# Substitutions in a minibinder against dynein light chain Tctex-type 1

Target, dynein light chain Tctex-type 1: MDEFQTAEESSFVVDEISNIIKESIESAIGGNAYQHNKVNQWTTNVVEQTLSQLTKLGKPFKYIVTCVIMQKNGAGLHTASSCFWDNATDGSCTVRWENKTMYCIVSAFGLAI

Starting binder: DVDDIVAAFVFDILRQVRPLLDENDDGPPPVHVRVEVVVVDDDDDDDGGGARELGRATFDFVVPLSQVIPVLSRILSEALREALRAQ

Predicted complex (target, then binder):
């Protein structure tokens, strides 16, 4: 009887992707207040860091990463995430991050060849 | 098929944005929104340093809070369709 490793691998991938996105956001913009002249660089840094970490997973996926930064008009709360990943064909993971002055919503979409 | 994929991706993004835009019809000041979409192909058997960028789109707009969802939906749908067509 050979060992199996199917369901555990799928669950692990979802957790990894969520953590990759969270860490990329924190690394690029954590601790900063909204600055209009920095937002372009911030979105690029978040996307590039997310893509760099996703490609390290070694999966043969095509990736689409979107990053939305929005200036806040009101009170803020805390970081939250929502992820769905189909281990057979396609997957997505979207993380909502916020601080006192801005929101950052990052989505990663994986398309299996 | 591409239309279904784009709709699903846009829906996932907007699910996270919509709760941030509670009960503001036309009252709050305009909000700045920056969007960047990047598509890469992770074909790591090729030389030249890993994933190859297939497309990139960036948008920067300032809109009333009530317009964020309509504008974002249109921009993301167009950008994602273009990015997927480039394959």
């Amino acid at each position: 009887m050979d060992e199996f490793q199917t369901a555990e691998e799928s669950s692990f991938v979802v957790d990894e992707i969520s953590n990759i996105i969270k860490e990329s956001i924190e690394s690029a913009i954590g601790g900063n207040a909204y600055q209009h002249n920095k937002v372009n660089q911030w979105t690029t840094n978040v996307v590039e860091q997310t893509l760099s970490q996703l490609t390290k997973l070694g999966k043969p996926f095509k990736y689409i990463v979107t990053c939305v930064i929005m200036q806040k008009n009101g009170a803020g709360l805390h970081t939250a995430s929502s992820c769905f990943w189909d281990n057979a064909t396609d997957g997505s993971c979207t993380v909502r991050w916020e601080n006192k002055t801005m929101y950052c919503i990052v989505s990663a979409f994986g398309l299996a060849i | 098929d591409v239309d279904d994929i784009v709709a699903a991706f846009v829906f996932d993004i907007l699910r996270q944005v919509r709760p941030l835009l509670d009960e503001n019809d036309d009252g709050p000041p305009p909000v700045h929104v920056r969007v960047e979409v990047v598509v890469v192909d992770d074909d790591d058997d090729d030389d030249g340093g890993g994933a190859r960028e297939l497309g990139r789109a960036t948008f920067d707009f300032v809109v009333p809070l009530s317009q964020v969802i309509p504008v974002l939906s249109r921009i993301l749908s167009e950008a994602l369709r273009e990015a997927l067509r480039a394959q």

All structures, and all judgments of whether binding rose, fell or held, were computed rather than measured.

## Step 1: p.Val17Leu + p.Glu36His

Binder Val17, in the first helix, touched target Met70 and Ile105. Binder Glu36, in the first strand, hydrogen-bonded to target Thr43 and Thr44. For this pair, the model expected binding to fall, and the starting design remained the running best.

His36 reached target Val47 but gave up the threonine hydrogen bonds, while Leu17 lost target Met70. Either loss could have been responsible.

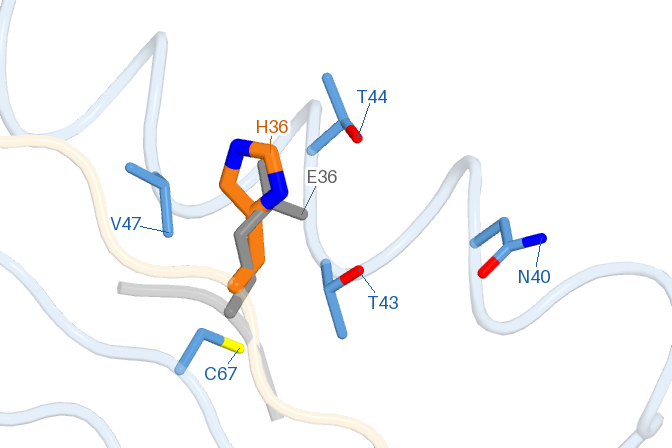
The p.Glu36His site, with the old side chain gray, the new one orange, and target residues including Thr43, Thr44 and Val47 blue. Each close-up shows one of several predicted models, with close polar atoms joined by dashes; only those that persist from model to model count as bonds in the text.

## Step 2: p.Leu20Lys

Binder Leu20, in the first helix, lay against target Met70, Arg96, Tyr103 and Ile105. With lysine there, the modelled binder appeared to bind about as tightly, and the substitution was not kept.

Lys20 retained only target Tyr103, suggesting that leucine's wider packing was dispensable.

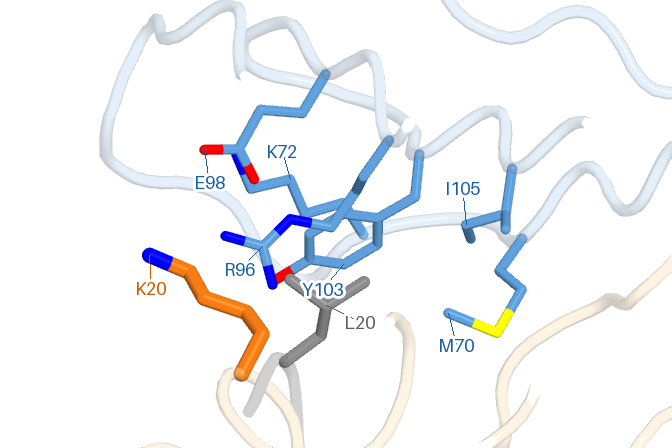
The p.Leu20Lys site with target Met70, Arg96, Tyr103 and Ile105.

## Step 3: p.Phe9His + p.Asp12Arg

In the binder's first helix, Phe9 rested on target Phe109 and Leu111, and Asp12 hydrogen-bonded to target Ser92. The variant was predicted to bind more strongly and became the running best.

His9 still touched Phe109, and Arg12 kept the Ser92 bond. Binder Ile5 gained target Leu111, and binder Arg15 formed a salt bridge with target Asp86, although binder Ile13 and Leu72 lost some packing. A more positive helix plausibly suited this acidic neighborhood, but neither substitution was tested alone.

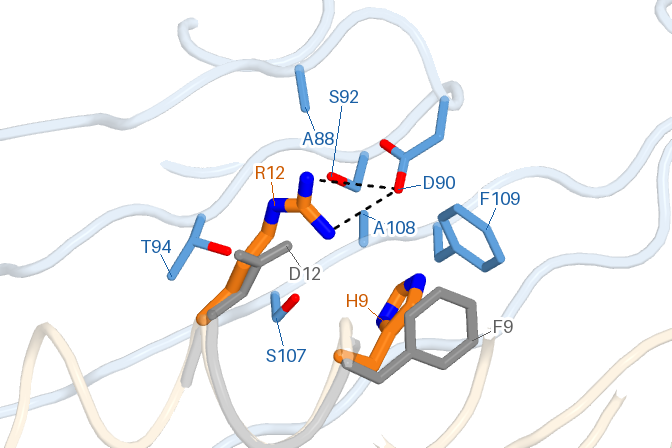
The p.Phe9His + p.Asp12Arg sites with target Asp90, Ser92 and Phe109.

## Step 4: p.Arg34Lys + p.Asp44Asn

Binder Arg34, in the first strand, touched target Val39 and hydrogen-bonded to Asn40 and Thr43. Binder loop residue Asp44 only grazed target Pro60. The model expected binding to hold, and the running best stood.

Lys34 kept the packing and the Asn40 bond, and Asn44 stayed peripheral. The Thr43 bond and the binder's Arg15 salt bridge disappeared, apparently at little net cost.

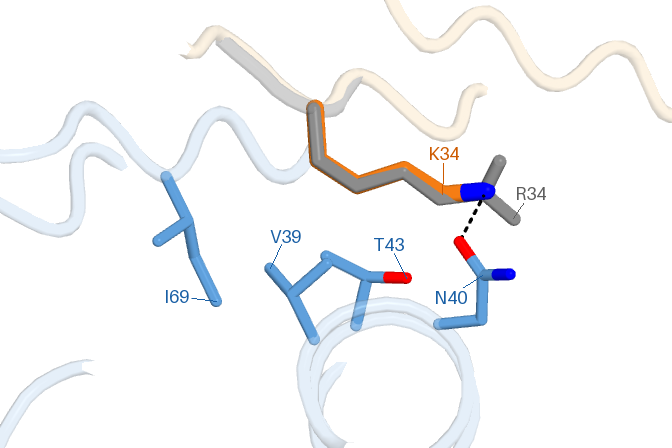
The p.Arg34Lys site with target Val39, Asn40, Thr43 and Ile69.

## Step 5: p.Asp42Pro

Binder Asp42, just past the first strand, touched target Thr55 and Tyr63 and made a backbone hydrogen bond with target Phe61. With proline, the modelled binder appeared to bind far less tightly, and the variant was dropped.

Pro42 merely leaned on Phe61. Proline has no amide hydrogen to donate and restricts the backbone, which probably disrupted the pairing at this end of the strand.

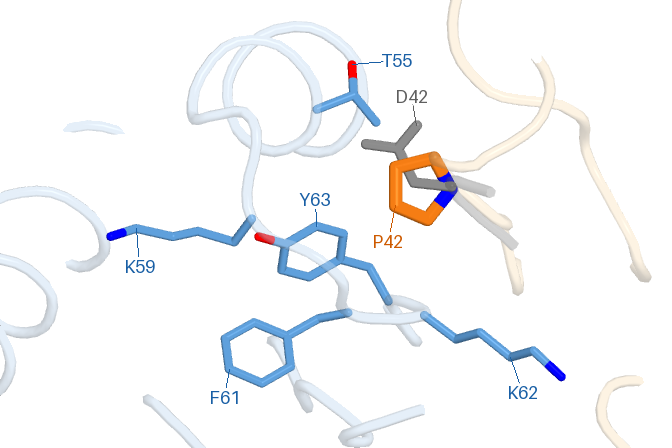
The p.Asp42Pro site with target Thr55, Phe61 and Tyr63.

## Step 6: p.Val35Phe + p.Val37Asn

In the binder's first strand, Val35 and Val37 sat on target Val68 and Thr66, respectively. The variant was predicted to bind much less strongly and was set aside.

The binder docked differently, with Phe35 on target Thr79 and Ser81 and Asn37 skimming target His78 and Thr79. Valine favors strands and packs compactly, so the bulky ring, the polar asparagine or both may have been incompatible with the original fit.

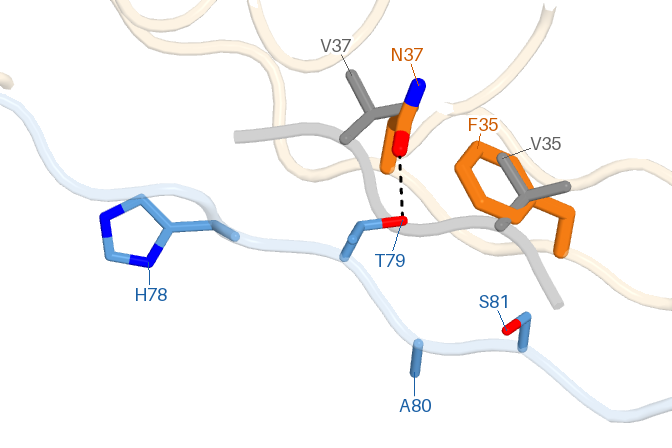
An overlay of p.Val35Phe + p.Val37Asn with target His78, Thr79 and Ser81.

## Step 7: p.Arg15Tyr + p.His32Met

Binder Arg15, in the first helix, formed a salt bridge with target Asp86. Binder His32, in the first strand, touched target Gln71 and paired with its backbone. For these substitutions, the model expected binding to fall sharply, and neither was kept.

The binder could not be placed reliably, leaving its new contacts unknown. Tyrosine removed a charge, but that salt bridge had vanished harmlessly in step 4, so its loss seemed an incomplete explanation.

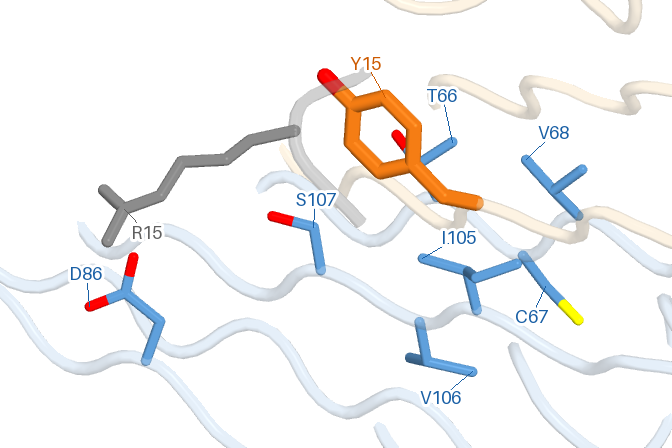
An overlay of p.Arg15Tyr with target Asp86, Ile105 and Ser107.

## Step 8: p.Val17Trp + p.Leu54Asp

Binder Val17 contacted target Met70 and Ile105, while Leu54, in the binder's second strand, lay against target Lys62. With this pair, predicted binding was far weaker, and the running best was unchanged.

No trustworthy arrangement of the complex emerged. Tryptophan may have crowded a site sized for valine, or aspartate may have destabilized the strand.

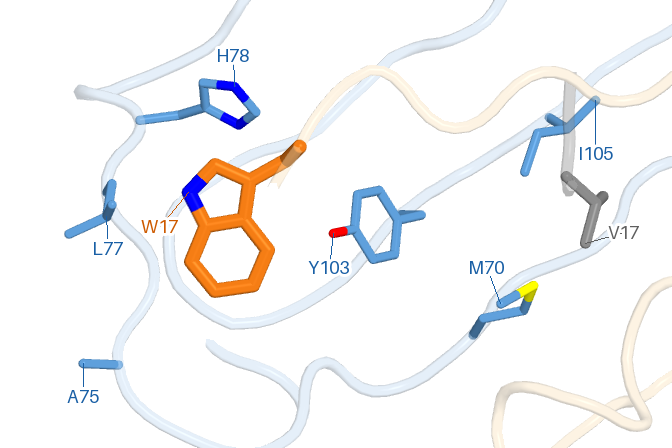
An overlay of p.Val17Trp with target Met70, Tyr103 and Ile105.

## Step 9: p.Val39Ile + p.Arg56Leu

Binder Val39, in the first strand, touched target Ile64, and binder Arg56, in the second, formed a salt bridge with target Glu48. The variant was computed to bind much less strongly and was discarded.

Its position on the target was uncertain. Leucine could not sustain the salt bridge, a plausible cost, though isoleucine's added bulk could not be excluded.

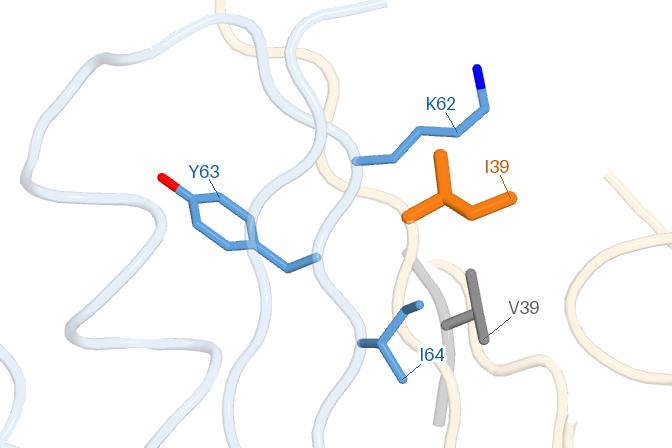
An overlay of p.Val39Ile with target Lys62, Tyr63 and Ile64.

## Step 10: p.Arg15Tyr + p.Leu84Ala

Binder Arg15 paired with target Asp86, and Leu84, in the binder's second helix, covered target Ile64. The model expected a steep fall in binding, so the running best stayed.

The complex was too uncertain for its contacts to be read. Tyr15, shared with step 7, was a natural suspect, but it was never tested alone, and alanine also removed hydrophobic bulk.

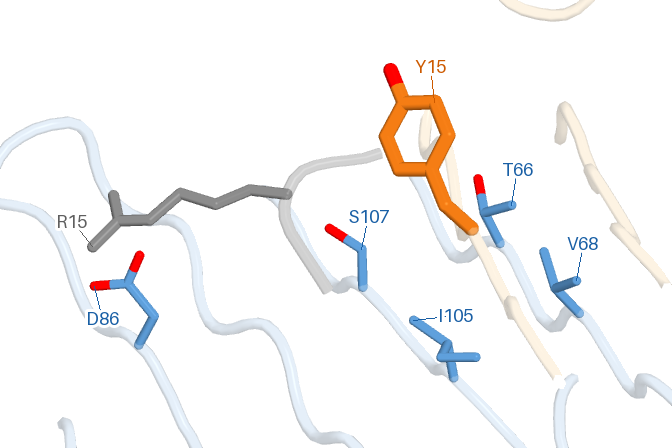
An overlay of p.Arg15Tyr with target Thr66, Val68 and Asp86.

## Step 11: p.Pro29Glu + p.Glu36Leu

Binder loop residue Pro29 touched target Asn73 and bonded to it through the backbone. Binder Glu36 hydrogen-bonded to target Thr43 and Thr44. With both replaced, the modelled binder appeared to bind more tightly and became the running best.

Leu36 nestled against target Thr43, Thr44 and Val47 and kept the backbone bond to Cys67, while Glu29 hardly reached Asn73. Binder Leu21 took over from Val17 on target Met70, binder Asn24 bonded to target Tyr103, and binder Glu23 approached the like-charged target Glu98. Histidine had reached the same helix residues in step 1, so any benefit from leucine probably lay in its nonpolar match to their methyl groups. Its effect was not separated from that of Glu29.

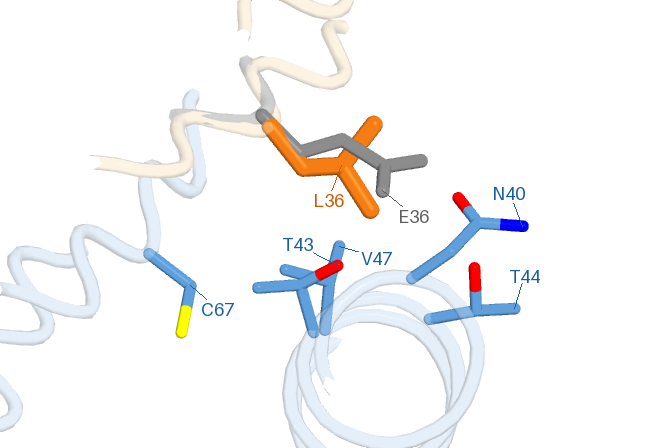
The p.Glu36Leu site with target Thr43, Thr44, Val47 and Cys67.

## Step 12: p.Leu36Ser + p.Asp42Ala

Binder Leu36 covered target Thr43, Thr44 and Val47, and binder Asp42 touched target Thr55 and Tyr63. The variant was predicted to bind far less strongly and was not carried forward.

Ser36 hydrogen-bonded to target Asn40 but packed only against Thr43, and Ala42 retained only Tyr63. Their backbone bonds to target Cys67 and Phe61 were gone, suggesting that reduced packing and looser strand pairing both contributed.

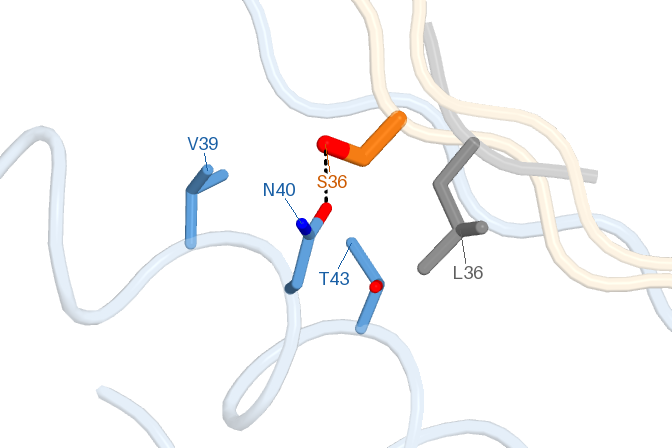
An overlay of p.Leu36Ser with target Val39, Asn40 and Thr43.

## Step 13: p.Ala83Ile

Binder Ala83, in the second helix, had no consistent contact with the target. For isoleucine there, the model expected binding to rise, and the variant became the running best.

Ile83 made no lasting contact either. Binder Leu76 gained target Thr66, while binder Leu84 left target Ile64. The helix may have settled differently, but the contacts did not clearly explain the gain.

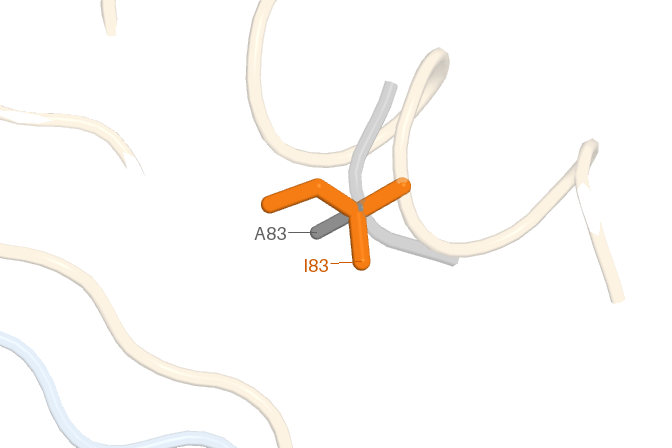
The p.Ala83Ile site, with no target residue near enough to draw.

## Step 14: p.Val40Leu + p.Asp42Ala

Binder Val40, late in the first strand, touched target Leu51 and Tyr63, and binder Asp42 touched target Thr55 and Tyr63. With this pair, the modelled binder appeared to bind about as tightly, and neither substitution was kept.

Leu40 packed against Leu51 and Ala42 against Tyr63, and their backbone bonds to target Tyr63 and Phe61 survived. Alongside steps 5 and 12, this suggested that backbone pairing at binder position 42 mattered more than the aspartate side chain.

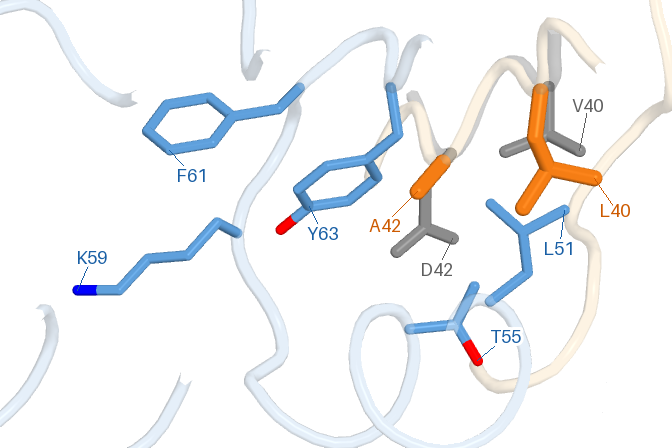
The p.Val40Leu + p.Asp42Ala sites with target Leu51, Thr55, Phe61 and Tyr63.

## Step 15: p.Asn24Glu

Binder Asn24, late in the first helix, hydrogen-bonded to target Tyr103. The variant was predicted to bind about as strongly, leaving the running best in place.

Glu24 kept that bond, packed against Tyr103 and bonded to the backbone of target Asn73, while binder Arg12 gained a salt bridge with target Asp86 and lost its packing against Ser92. The cost of stripping water from charged groups may have offset the additions.

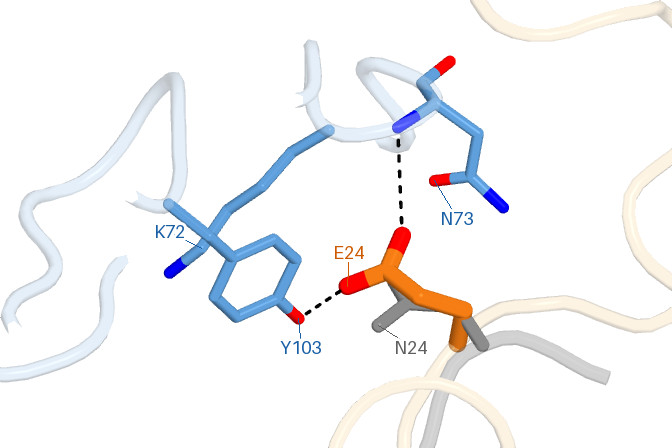
The p.Asn24Glu site with target Lys72, Asn73 and Tyr103.

## Step 16: p.Val31Thr + p.Val33Thr

Early in the binder's first strand, Val31 touched target Asn73 and Val33 touched target Met70. For the threonines, the model expected binding to fall greatly, and they were dropped.

Thr33 still met Met70, but Thr31 only brushed target Gln71 and Asn73, and the binder shifted. Its Ile5 and His9 lost packing as its Ile83 moved onto target Lys62, Ile64 and Leu111. Threonine resembles valine in shape, so added polarity at one or both positions was the likely cause.

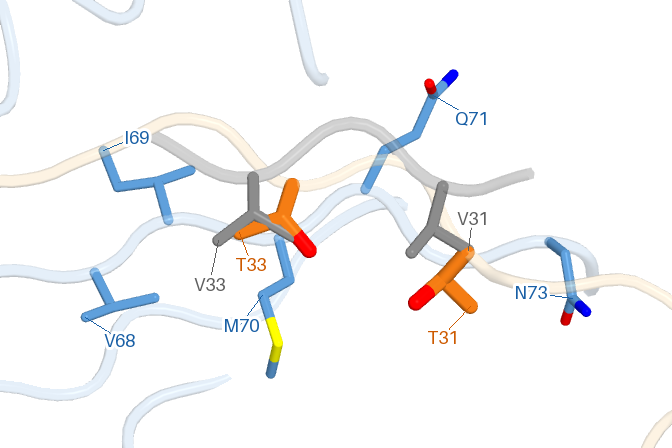
The p.Val31Thr + p.Val33Thr sites with target Met70, Gln71 and Asn73.

## Step 17: p.Arg12Lys + p.Arg34Gln

Binder Arg12 formed a salt bridge with target Asp90 and bonded to Ser92. Binder Arg34 lay along target Val39, Asn40 and Thr43, bonding to Asn40. With this pair, modelled binding appeared about as tight, and the running best was retained.

Lys12 kept the salt bridge and traded target Ser92 for Phe109. Gln34 kept its packing and its backbone bond to target Ile69 but lost the Asn40 bond. Charge at binder position 12 and packing at 34 may have been sufficient.

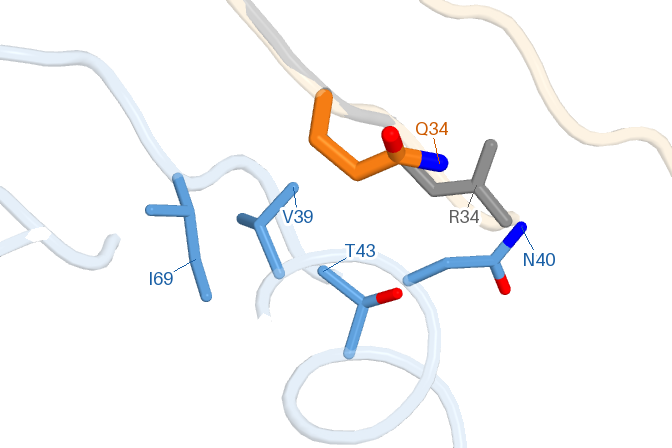
The p.Arg34Gln site with target Val39, Asn40, Thr43 and Ile69.

## The final design and what the target favored

The best design came from step 13 and carried p.Phe9His + p.Asp12Arg + p.Pro29Glu + p.Glu36Leu + p.Ala83Ile. It was predicted to bind far more strongly than the starting binder, with a confidently modelled interface.

Final binder: DVDDIVAAHVFRILRQVRPLLDENDDGPEPVHVRVLVVVVDDDDDDDGGGARELGRATFDFVVPLSQVIPVLSRILSEALREILRAQ

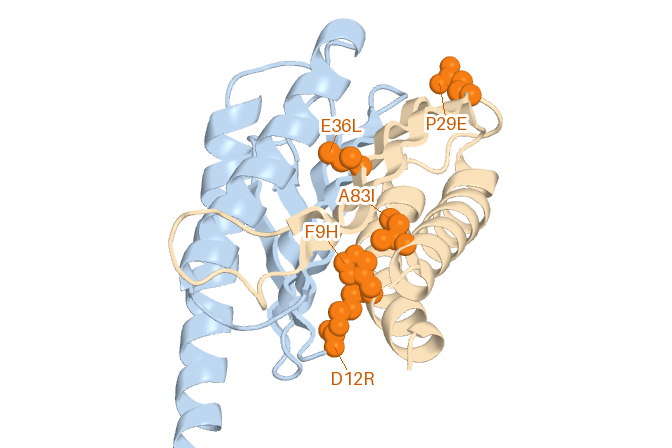
The whole final complex, with the target pale blue, the binder pale orange and side chains that differ from the start as orange spheres.

The predictions favored a binder whose residues 32 to 42 paired, backbone to backbone, with the target strand running from Gln71 to Phe61. Compact nonpolar side chains lined this stretch: binder valines at 31, 33, 35, 37, 38, 39 and 40, with leucine tolerated at 40, and Leu36 against target Thr43, Thr44 and Val47. Binder position 34 accepted several long polar residues, and position 42 accepted alanine when its backbone bond survived.

On the binder's first helix, the predictions favored His9 together with a positive residue at 12, near target Asp90, and with Arg15 retained near target Asp86. Binder positions 20 and 24 were more permissive. The best design also kept binder Arg56 opposite target Glu48, and its Ile83 helped without steadily touching the target.

The clearest thing to avoid was proline at binder position 42. The predictions also disfavored variants with polar or aromatic replacements for the strand valines, serine at 36, tyrosine at 15, tryptophan at 17 with aspartate at 54, or isoleucine at 39 with leucine at 56, although all of those warnings came from paired substitutions.